Swapping residues in a nanobody against a TerB family protein

The target was a TerB family tellurite resistance protein from Cytophagales, possibly a single domain of it: MKFENRDIFEQIGTLFYAIAAEQHVKPLEVAELKMLISRDWLPRNLDQTKSFVSDETHFILTTLDTLQAAETPARAAFNQFVGFYKLHPEVFTSDLTQRILDTARDITRIFRADNPLDNANLVALKALFSPENVNS

The starting binder was this nanobody: DVQLQASGGGSVQAGGSLRLSCVASQNINSFVILGWYRQVPGSQRERVALINDRITAYAGSVEGRFTISRDNAKNSIYLQMNNLKPEDSAVYYCRALRNRIYWGQGTQVTVSS

Modelled complex:
């Protein structure tokens, strides 16, 4: 498994921050976001080997703190992820994009009120990961 | 479906304590996040305390005074509220997250000065 690139997982964290925030994210909202991500993204086998995967989840979680402290606007964070994905789509396997989508849906439900299916960011993200978006 | 029943609200003087309880109709181990929220009239609900299977988190305004806990055998979460202040007065709601969000009905907490 090759998730050694810190930039990839910092961009994933940037995306999750953007989906959680309407404008910016408050400290307890970051804590809730970390709880959600830690349940779904931590390796189950942490004890015997120091897997590269555990560093990757750490990159996601620390990025949330950095963006919250900087009061980064949600739109800027979302556009940063989209730009990175369009330049480097090959580093996002279908398994990784599915994990991202599953987590993004959960974040939308927690943070974006009663109509998560109408969330513009989630719709845009699904379109971004579509094979049609790769072939222009 | 999942039902959440919150109880334990009431009236106390500032400095007093209350313990809120929330009983789920299903096994609480199946939920990703459980928590307590509160709302004053004219404002949005705000997060008070959150718990999962590993850690707890608190709003800064209640940290050190409130403690969230869970009892898996009773399918319950609790909020122990100590050193209550008038600004803690609100309707308190429990919430559980699994495949979607489930809300309990509110329980009123009133703290008089």
């Amino acid at each position: 498994m090759k998730f050694e690139n810190r930039d990839i997982f910092e961009q994933i964290g940037t995306l999750f921050y953007a989906i959680a925030a309407e404008q910016h994210v408050k400290p307890l909202e970051v804590a809730e976001l970390k709880m959600l991500i830690s349940r779904d993204w931590l390796p189950r086998n942490l004890d015997q080997t120091k897997s590269f995967v555990s560093d990757e989840t750490h990159f996601i979680l620390t990025t949330l703190d950095t963006l919250q402290a900087a009061e980064t606007p949600a739109r800027a964070a979302f556009n940063q992820f989209v730009g990175f994905y369009k330049l480097h789509p090959e580093v996002f396997t279908s398994d990784l994009t599915q994990r991202i989508l599953d987590t993004a849906r959960d974040i939308t439900r927690i943070f974006r009120a009663d109509n998560p299916l109408d969330n513009a960011n989630l719709v845009a993200l699904k379109a971004l990961f579509s094979p049609e978006n790769v072939n222009s | 479906d999942v039902q959440l029943q919150a109880s334990g609200g009431g009236s106390v003087q500032a400095g007093g304590s209350l313990r809120l309880s929330c009983v789920a109709s299903q096994n609480i181990n199946s939920f990703v996040i459980l928590g307590w929220y509160r709302q004053v009239p004219g404002s949005q609900r705000e997060r008070v305390a959150l718990i999962n299977d590993r850690i707890t988190a608190y709003a800064g305004s209640v940290e050190g005074r409130f403690t969230i806990s869970r009892d898996n055998a009773k399918n319950s979460i609790y909020l122990q509220m100590n050193n209550l202040k008038p600004e803690d007065s609100a309707v308190y709601y429990c919430r559980a997250l699994r495949n979607r969000i489930y809300w309990g009905q509110g329980t009123q907490v009133t703290v008089s000065s």

Residues are numbered sequentially along each chain, not by an antibody scheme. All structures were computed, and every statement about binding is a prediction from a modeled interface, not a measurement.

The site was mostly helical. Along one stretch, the target offered hydrophobic Leu28, Met35 and Leu36 among the charges of Glu29, Glu32 and Arg39. A second stretch supplied Asp106, Arg109, Ile110 and Phe111. The nanobody's CDR1 and CDR2 loops lay against the first stretch, while CDR3 reached the second. Binder Arg47, in the framework, formed salt bridges with target Glu29 and Glu32, and binder Arg95 also paired with that Glu32. Each step below was made on the best design up to that point, the current lead.

The first step changed binder Leu50 to Arg, Arg54 to Asn and Arg100 to Asp. Leu50, in CDR2, had rested against target Leu28, Glu32 and Met35. Binder Arg54 had no lasting contact, and Arg100 only grazed target Arg109. Computed binding went down sharply, and the starting design stayed in place. The variant could not be placed reliably on the target, so there were no new contacts to read. A long, charged arginine probably suited the leucine's largely greasy surroundings poorly, though the other swaps may have contributed.

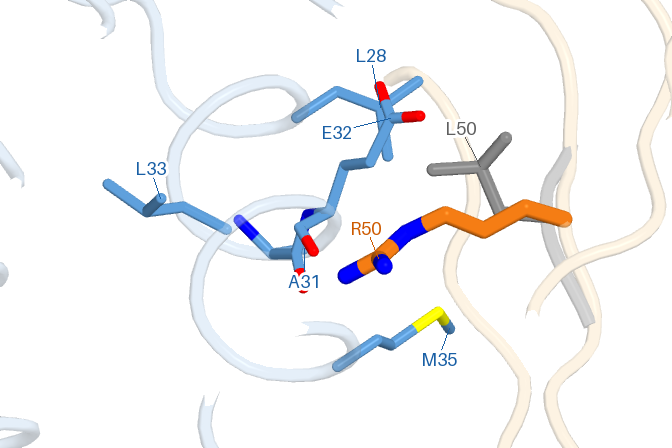
Binder Leu50 to Arg, laid onto the earlier pose near target Leu28, Glu32 and Met35, with the old side chain gray, the new one orange and target residues blue. These views use one predicted model apiece and draw its polar contacts as dashes; the text goes by what most predictions agree on, which may be fewer bonds.

Next came binder Ile33 to Lys alone. This CDR1 isoleucine had sat against target Met35 and Leu36. The swap was predicted to weaken binding greatly and was dropped. No trustworthy complex emerged, but here the loss belonged to one position. Lysine likely brought a charge that prefers water into a spot where hydrophobic side chains had covered one another.

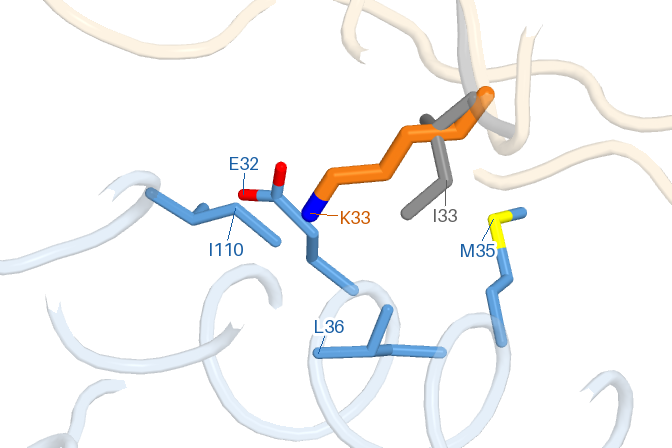
Binder Ile33 to Lys, overlaid on the earlier pose with target Glu32, Met35, Leu36 and Ile110.

The third step paired binder Leu50 to Lys with Leu97 to Val. Leu50 had covered target Leu28, Glu32 and Met35, while Leu97, in CDR3, leaned on target Ile110. The pair came out far behind in the prediction. Its position on the target was uncertain. Having target Glu32 nearby apparently did not make a positive charge welcome at binder position 50, although the shorter valine could also have cost packing.

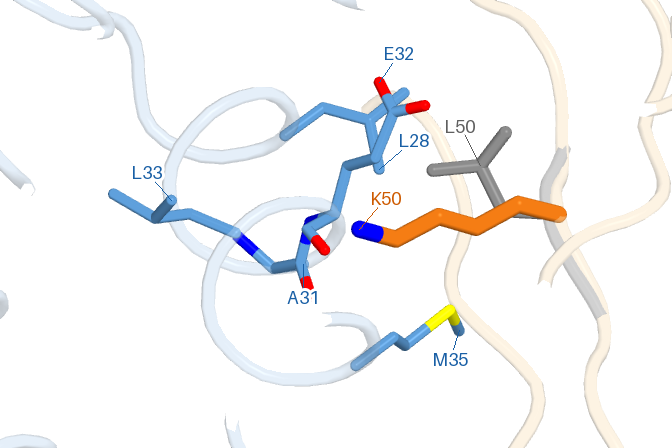
Binder Leu50 to Lys, set on the earlier pose beside target Leu28, Glu32 and Met35.

Binder Ile55 to Ser followed, at a CDR2 position that had pressed against target Met35. This variant was predicted to bind more tightly and became the current lead. The serine only brushed the methionine, so the contacts did not explain the gain. Perhaps a small polar residue let the neighboring side chains settle better.

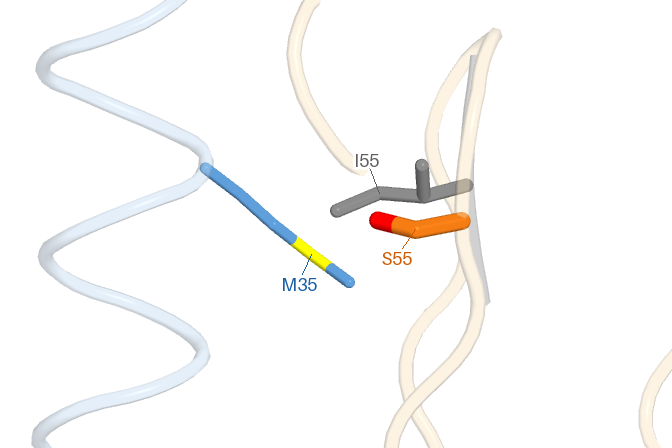
Binder Ile55 to Ser next to target Met35.

On that background, the fifth step made binder Ile33 to Val and Ser55 to Lys. Ile33 now touched target Glu32 as well as Met35 and Leu36, and Ser55 had its faint contact with target Met35. Computed binding went down, and neither swap was kept. Lys55 skimmed the methionine much as serine had, but Val33 held only target Met35. Valine is a carbon shorter than isoleucine, and that lost reach seemed the likelier cause.

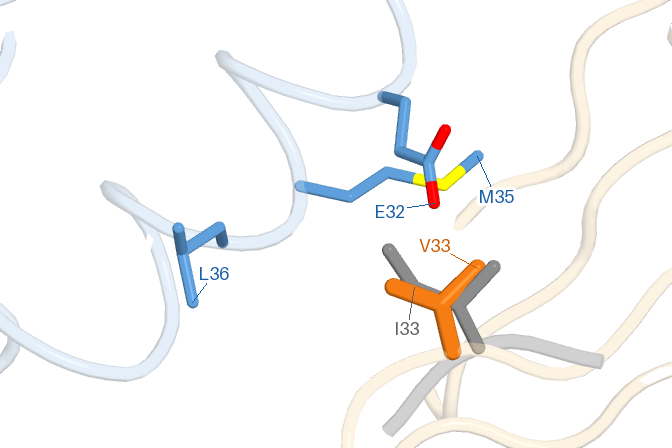
Binder Ile33 to Val with target Glu32, Met35 and Leu36.

The sixth step combined binder Leu50 to Asp with Tyr58 to Thr. The leucine had lain across target Leu28, Glu32 and Met35, and the tyrosine just reached target Leu28. The result was predicted to bind far more weakly and was set aside. There was no dependable pose to inspect. Aspartate would have removed hydrophobic cover and put a negative charge near target Glu32. Charges of both signs at binder position 50 had now accompanied large losses, though always alongside other swaps.

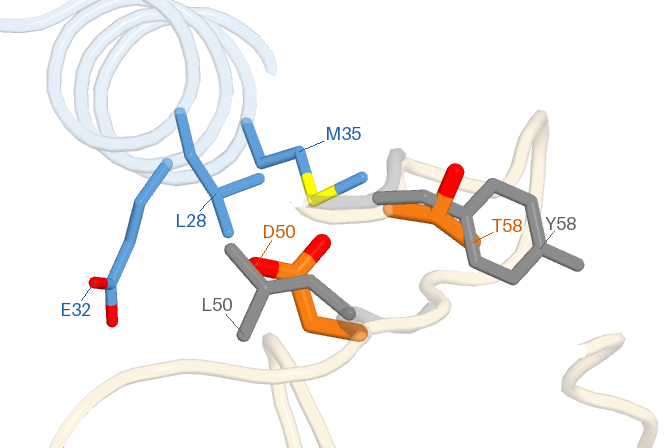
Binder Leu50 to Asp and Tyr58 to Thr, superposed on the earlier pose with target Leu28, Glu32 and Met35.

Binder Asn99 to Gly was then tried by itself. In the current lead, this CDR3 asparagine lightly touched target Arg109. Computed binding stayed about level, so the swap was not adopted. Gly99 made a backbone hydrogen bond to target Arg109, and binder Arg54 gained a hydrogen bond to the backbone of target Ser38. Such bonds replace bonds to water, which may be why they brought no clear benefit.

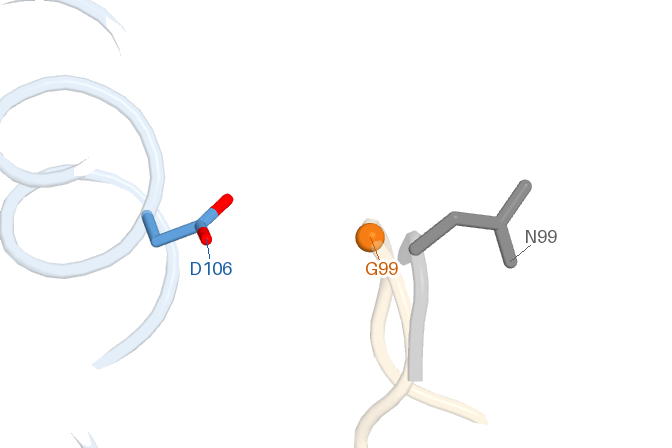
Binder Asn99 to Gly, shown with target Asp106.

The eighth step swapped binder Phe31 to Glu in CDR1, where the phenylalanine had made glancing contact with target Arg39. The prediction was essentially unchanged, and Phe31 stayed. Glu31 and binder Arg98 both formed backbone hydrogen bonds with target Arg39, while binder Val32 lost its packing against that arginine. The gains and the loss may have canceled, and no salt bridge appeared despite the opposite charges.

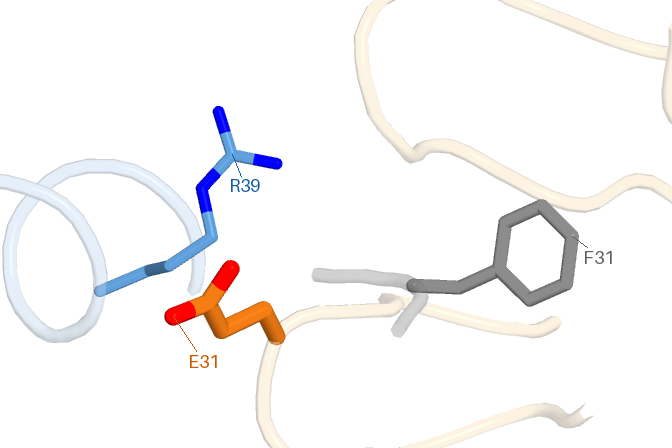
Binder Phe31 to Glu near target Arg39, with the old binder laid onto the new pose.

Next was binder Ile101 to Gly, at a CDR3 residue in loose contact with target Arg109 and Ile110. It came out behind in the prediction and was discarded. Glycine kept no consistent contact with the target. Even a light touch may have been useful here, or the branched side chain may have steadied a loop that glycine left too flexible.

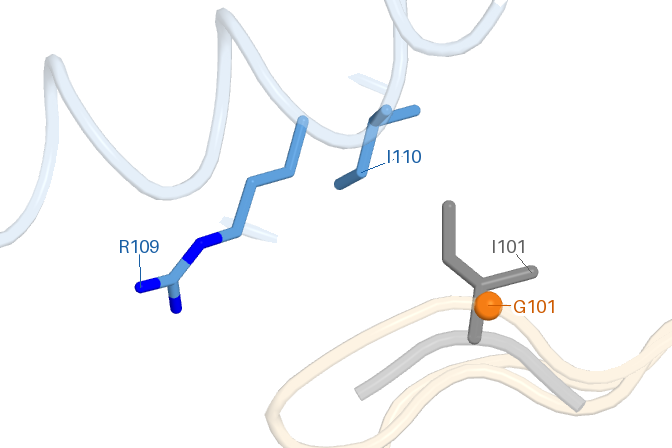
Binder Ile101 to Gly beside target Arg109 and Ile110.

The tenth step made binder Phe31 to Trp and Ile33 to Val. Phe31 had grazed target Arg39, and Ile33 had spanned target Glu32, Met35 and Leu36. Together the swaps were predicted to weaken binding, leaving the current lead unchanged. The tryptophan found no stable partner, and valine again reached only target Met35. Seeing the same shrunken contact in two losing variants pointed toward the valine, though it was never tested alone.

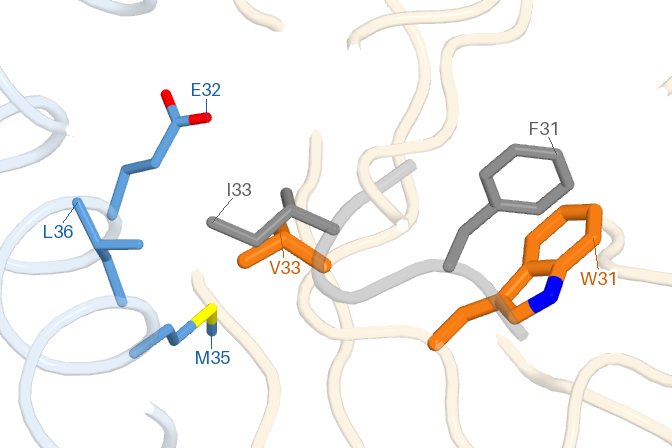
Binder Ile33 to Val and Phe31 to Trp with target Glu32, Met35 and Leu36.

Binder Val32 to Ala and Ala57 to Val came next. Val32 had nestled against target Leu36 and Arg39, while Ala57, in CDR2, sat just within reach of target Leu28, Ala31 and Met35. Computed binding went down steeply, and both were dropped. The model gave no convincing placement. Trimming position 32 could have left a gap, enlarging position 57 could have crowded the target helix, or both.

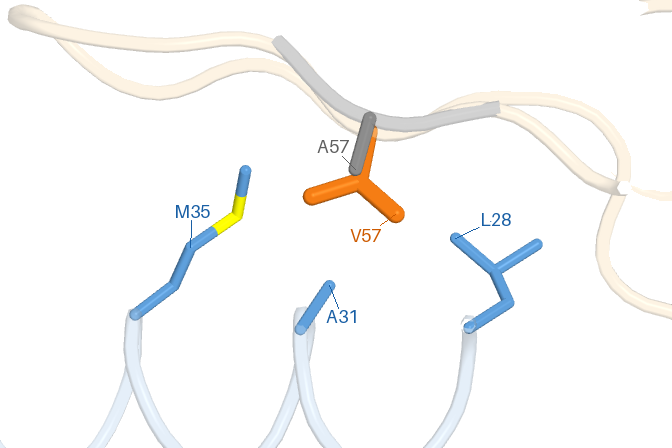
Binder Ala57 to Val, placed on the earlier pose by target Leu28, Ala31 and Met35.

The twelfth step changed binder Asn99 to Gly, Arg100 to Glu and Ile101 to Val. Asn99 had brushed target Arg109, Ile101 had brushed target Arg109 and Ile110, and Arg100 had no regular contact. This combination came out ahead in the prediction and became the current lead, with Ser55 retained. All the new residues met target Arg109: Gly99 through a backbone hydrogen bond, Glu100 with a light touch, and Val101 by packing against it. Since Gly99 alone had been neutral, the gain probably needed at least one of the other swaps. Glutamate plausibly suited the positive arginine better than a like charge had, and valine kept the branched side chain that glycine at 101 had lacked.

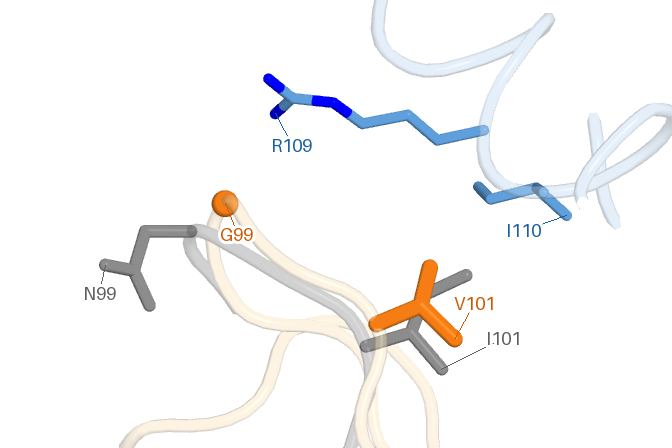
Binder Ile101 to Val and Asn99 to Gly with target Arg109 and Ile110.

From there, binder Ile51 to Phe, Asn52 to Met and Gly99 to Asp were made together. Ile51 had skimmed target Met35, Asn52 had rested against it, and Gly99 had held the backbone bond to target Arg109. The variant was predicted to bind much more weakly and was not kept. Without a reliable pose, the cause remained open. Bulkier residues might have distorted CDR2 over the methionine, or aspartate might have resisted a backbone shape that glycine allowed.

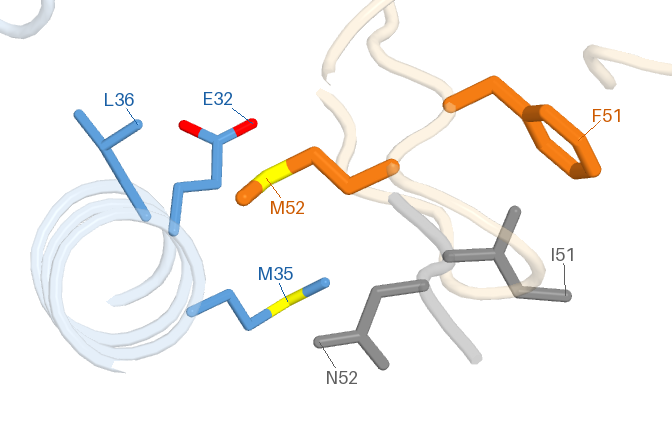
Binder Asn52 to Met and Ile51 to Phe near target Glu32, Met35 and Leu36.

The fourteenth step paired binder Leu34 to Met with Leu97 to Phe. Leu34 had no persistent target contact, and Leu97 had lain against target Ile110. Computed binding went up by a large margin, and both swaps entered the current lead. Phe97 kept the contact with target Ile110 and extended to Asp106, while Met34 still did not engage the target. The broad aromatic ring probably filled the space better, but an indirect contribution from the methionine could not be excluded.

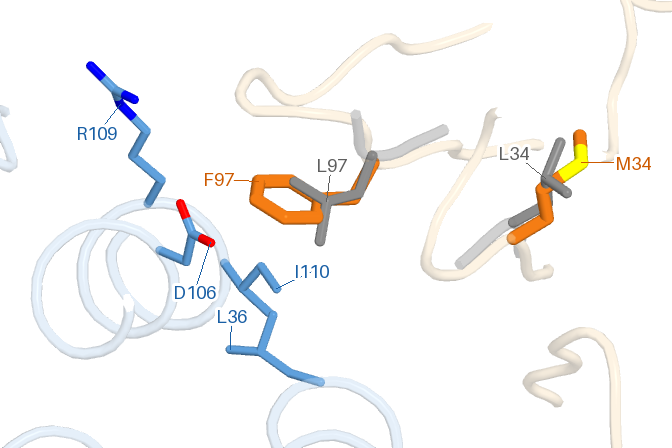
Binder Leu97 to Phe and Leu34 to Met with target Leu36, Asp106, Arg109 and Ile110.

The fifteenth step made binder Ile33 to Arg, Asn52 to Val and Arg95 to Trp. Ile33 had covered target Glu32, Met35 and Leu36, and Asn52 had touched the same methionine. Arg95 had formed a salt bridge with target Glu32 and a hydrogen bond to the backbone of target Ile110. The swaps were predicted to weaken binding severely and were rejected. No credible arrangement of the complex was found. Tryptophan could not have kept the salt bridge, and arginine at 33 likely repeated the trouble with lysine, but the effects could not be separated.

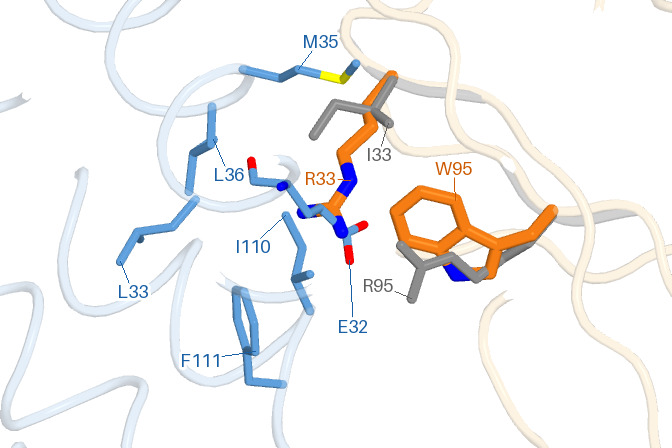
Binder Ile33 to Arg and Arg95 to Trp, laid over the earlier pose with target Glu32, Met35, Leu36 and Ile110.

The best design overall came from the fourteenth step and was predicted to bind far more tightly than the start, with a confidently modeled interface. It carried Leu34 to Met, Ile55 to Ser, Leu97 to Phe, Asn99 to Gly, Arg100 to Glu and Ile101 to Val.

Its sequence was: DVQLQASGGGSVQAGGSLRLSCVASQNINSFVIMGWYRQVPGSQRERVALINDRSTAYAGSVEGRFTISRDNAKNSIYLQMNNLKPEDSAVYYCRAFRGEVYWGQGTQVTVSS

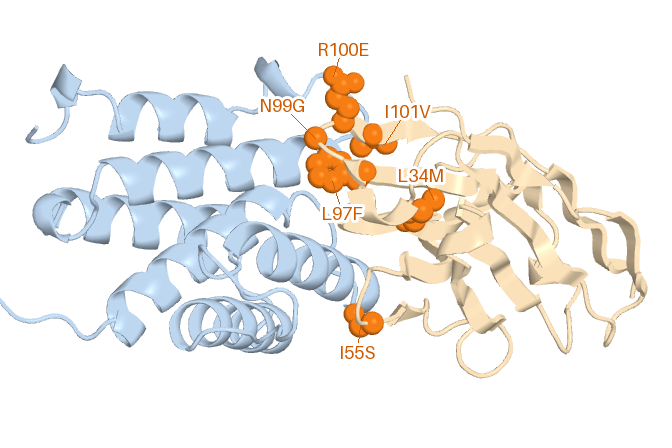
The whole final complex, with the target pale blue, the binder pale orange and side chains that differ from the start as orange spheres.

For this target, the predictions favored hydrophobic cover over target Leu28, Met35 and Leu36, supplied by binder Val32, Ile33 and Leu50, with Asn52 against the methionine and a small serine at 55. Beside that patch, the best design kept binder Arg47 paired with target Glu29 and Glu32, and binder Arg95 with Glu32. Both arginines also hydrogen bonded to the backbone of target Ile110, though Arg47 was never varied. In CDR3, the predictions favored an aromatic Phe97 against target Asp106 and Ile110, introduced together with binder Met34, and the combination of Gly99, Glu100 and Val101 around target Arg109.

They argued most directly against lysine at binder position 33 and glycine at 101. With less certainty, because the swaps came in groups, they also disfavored a charge at 50, valine or arginine at 33, losing Arg95, shrinking Val32, and adding bulk at 51, 52 or 57.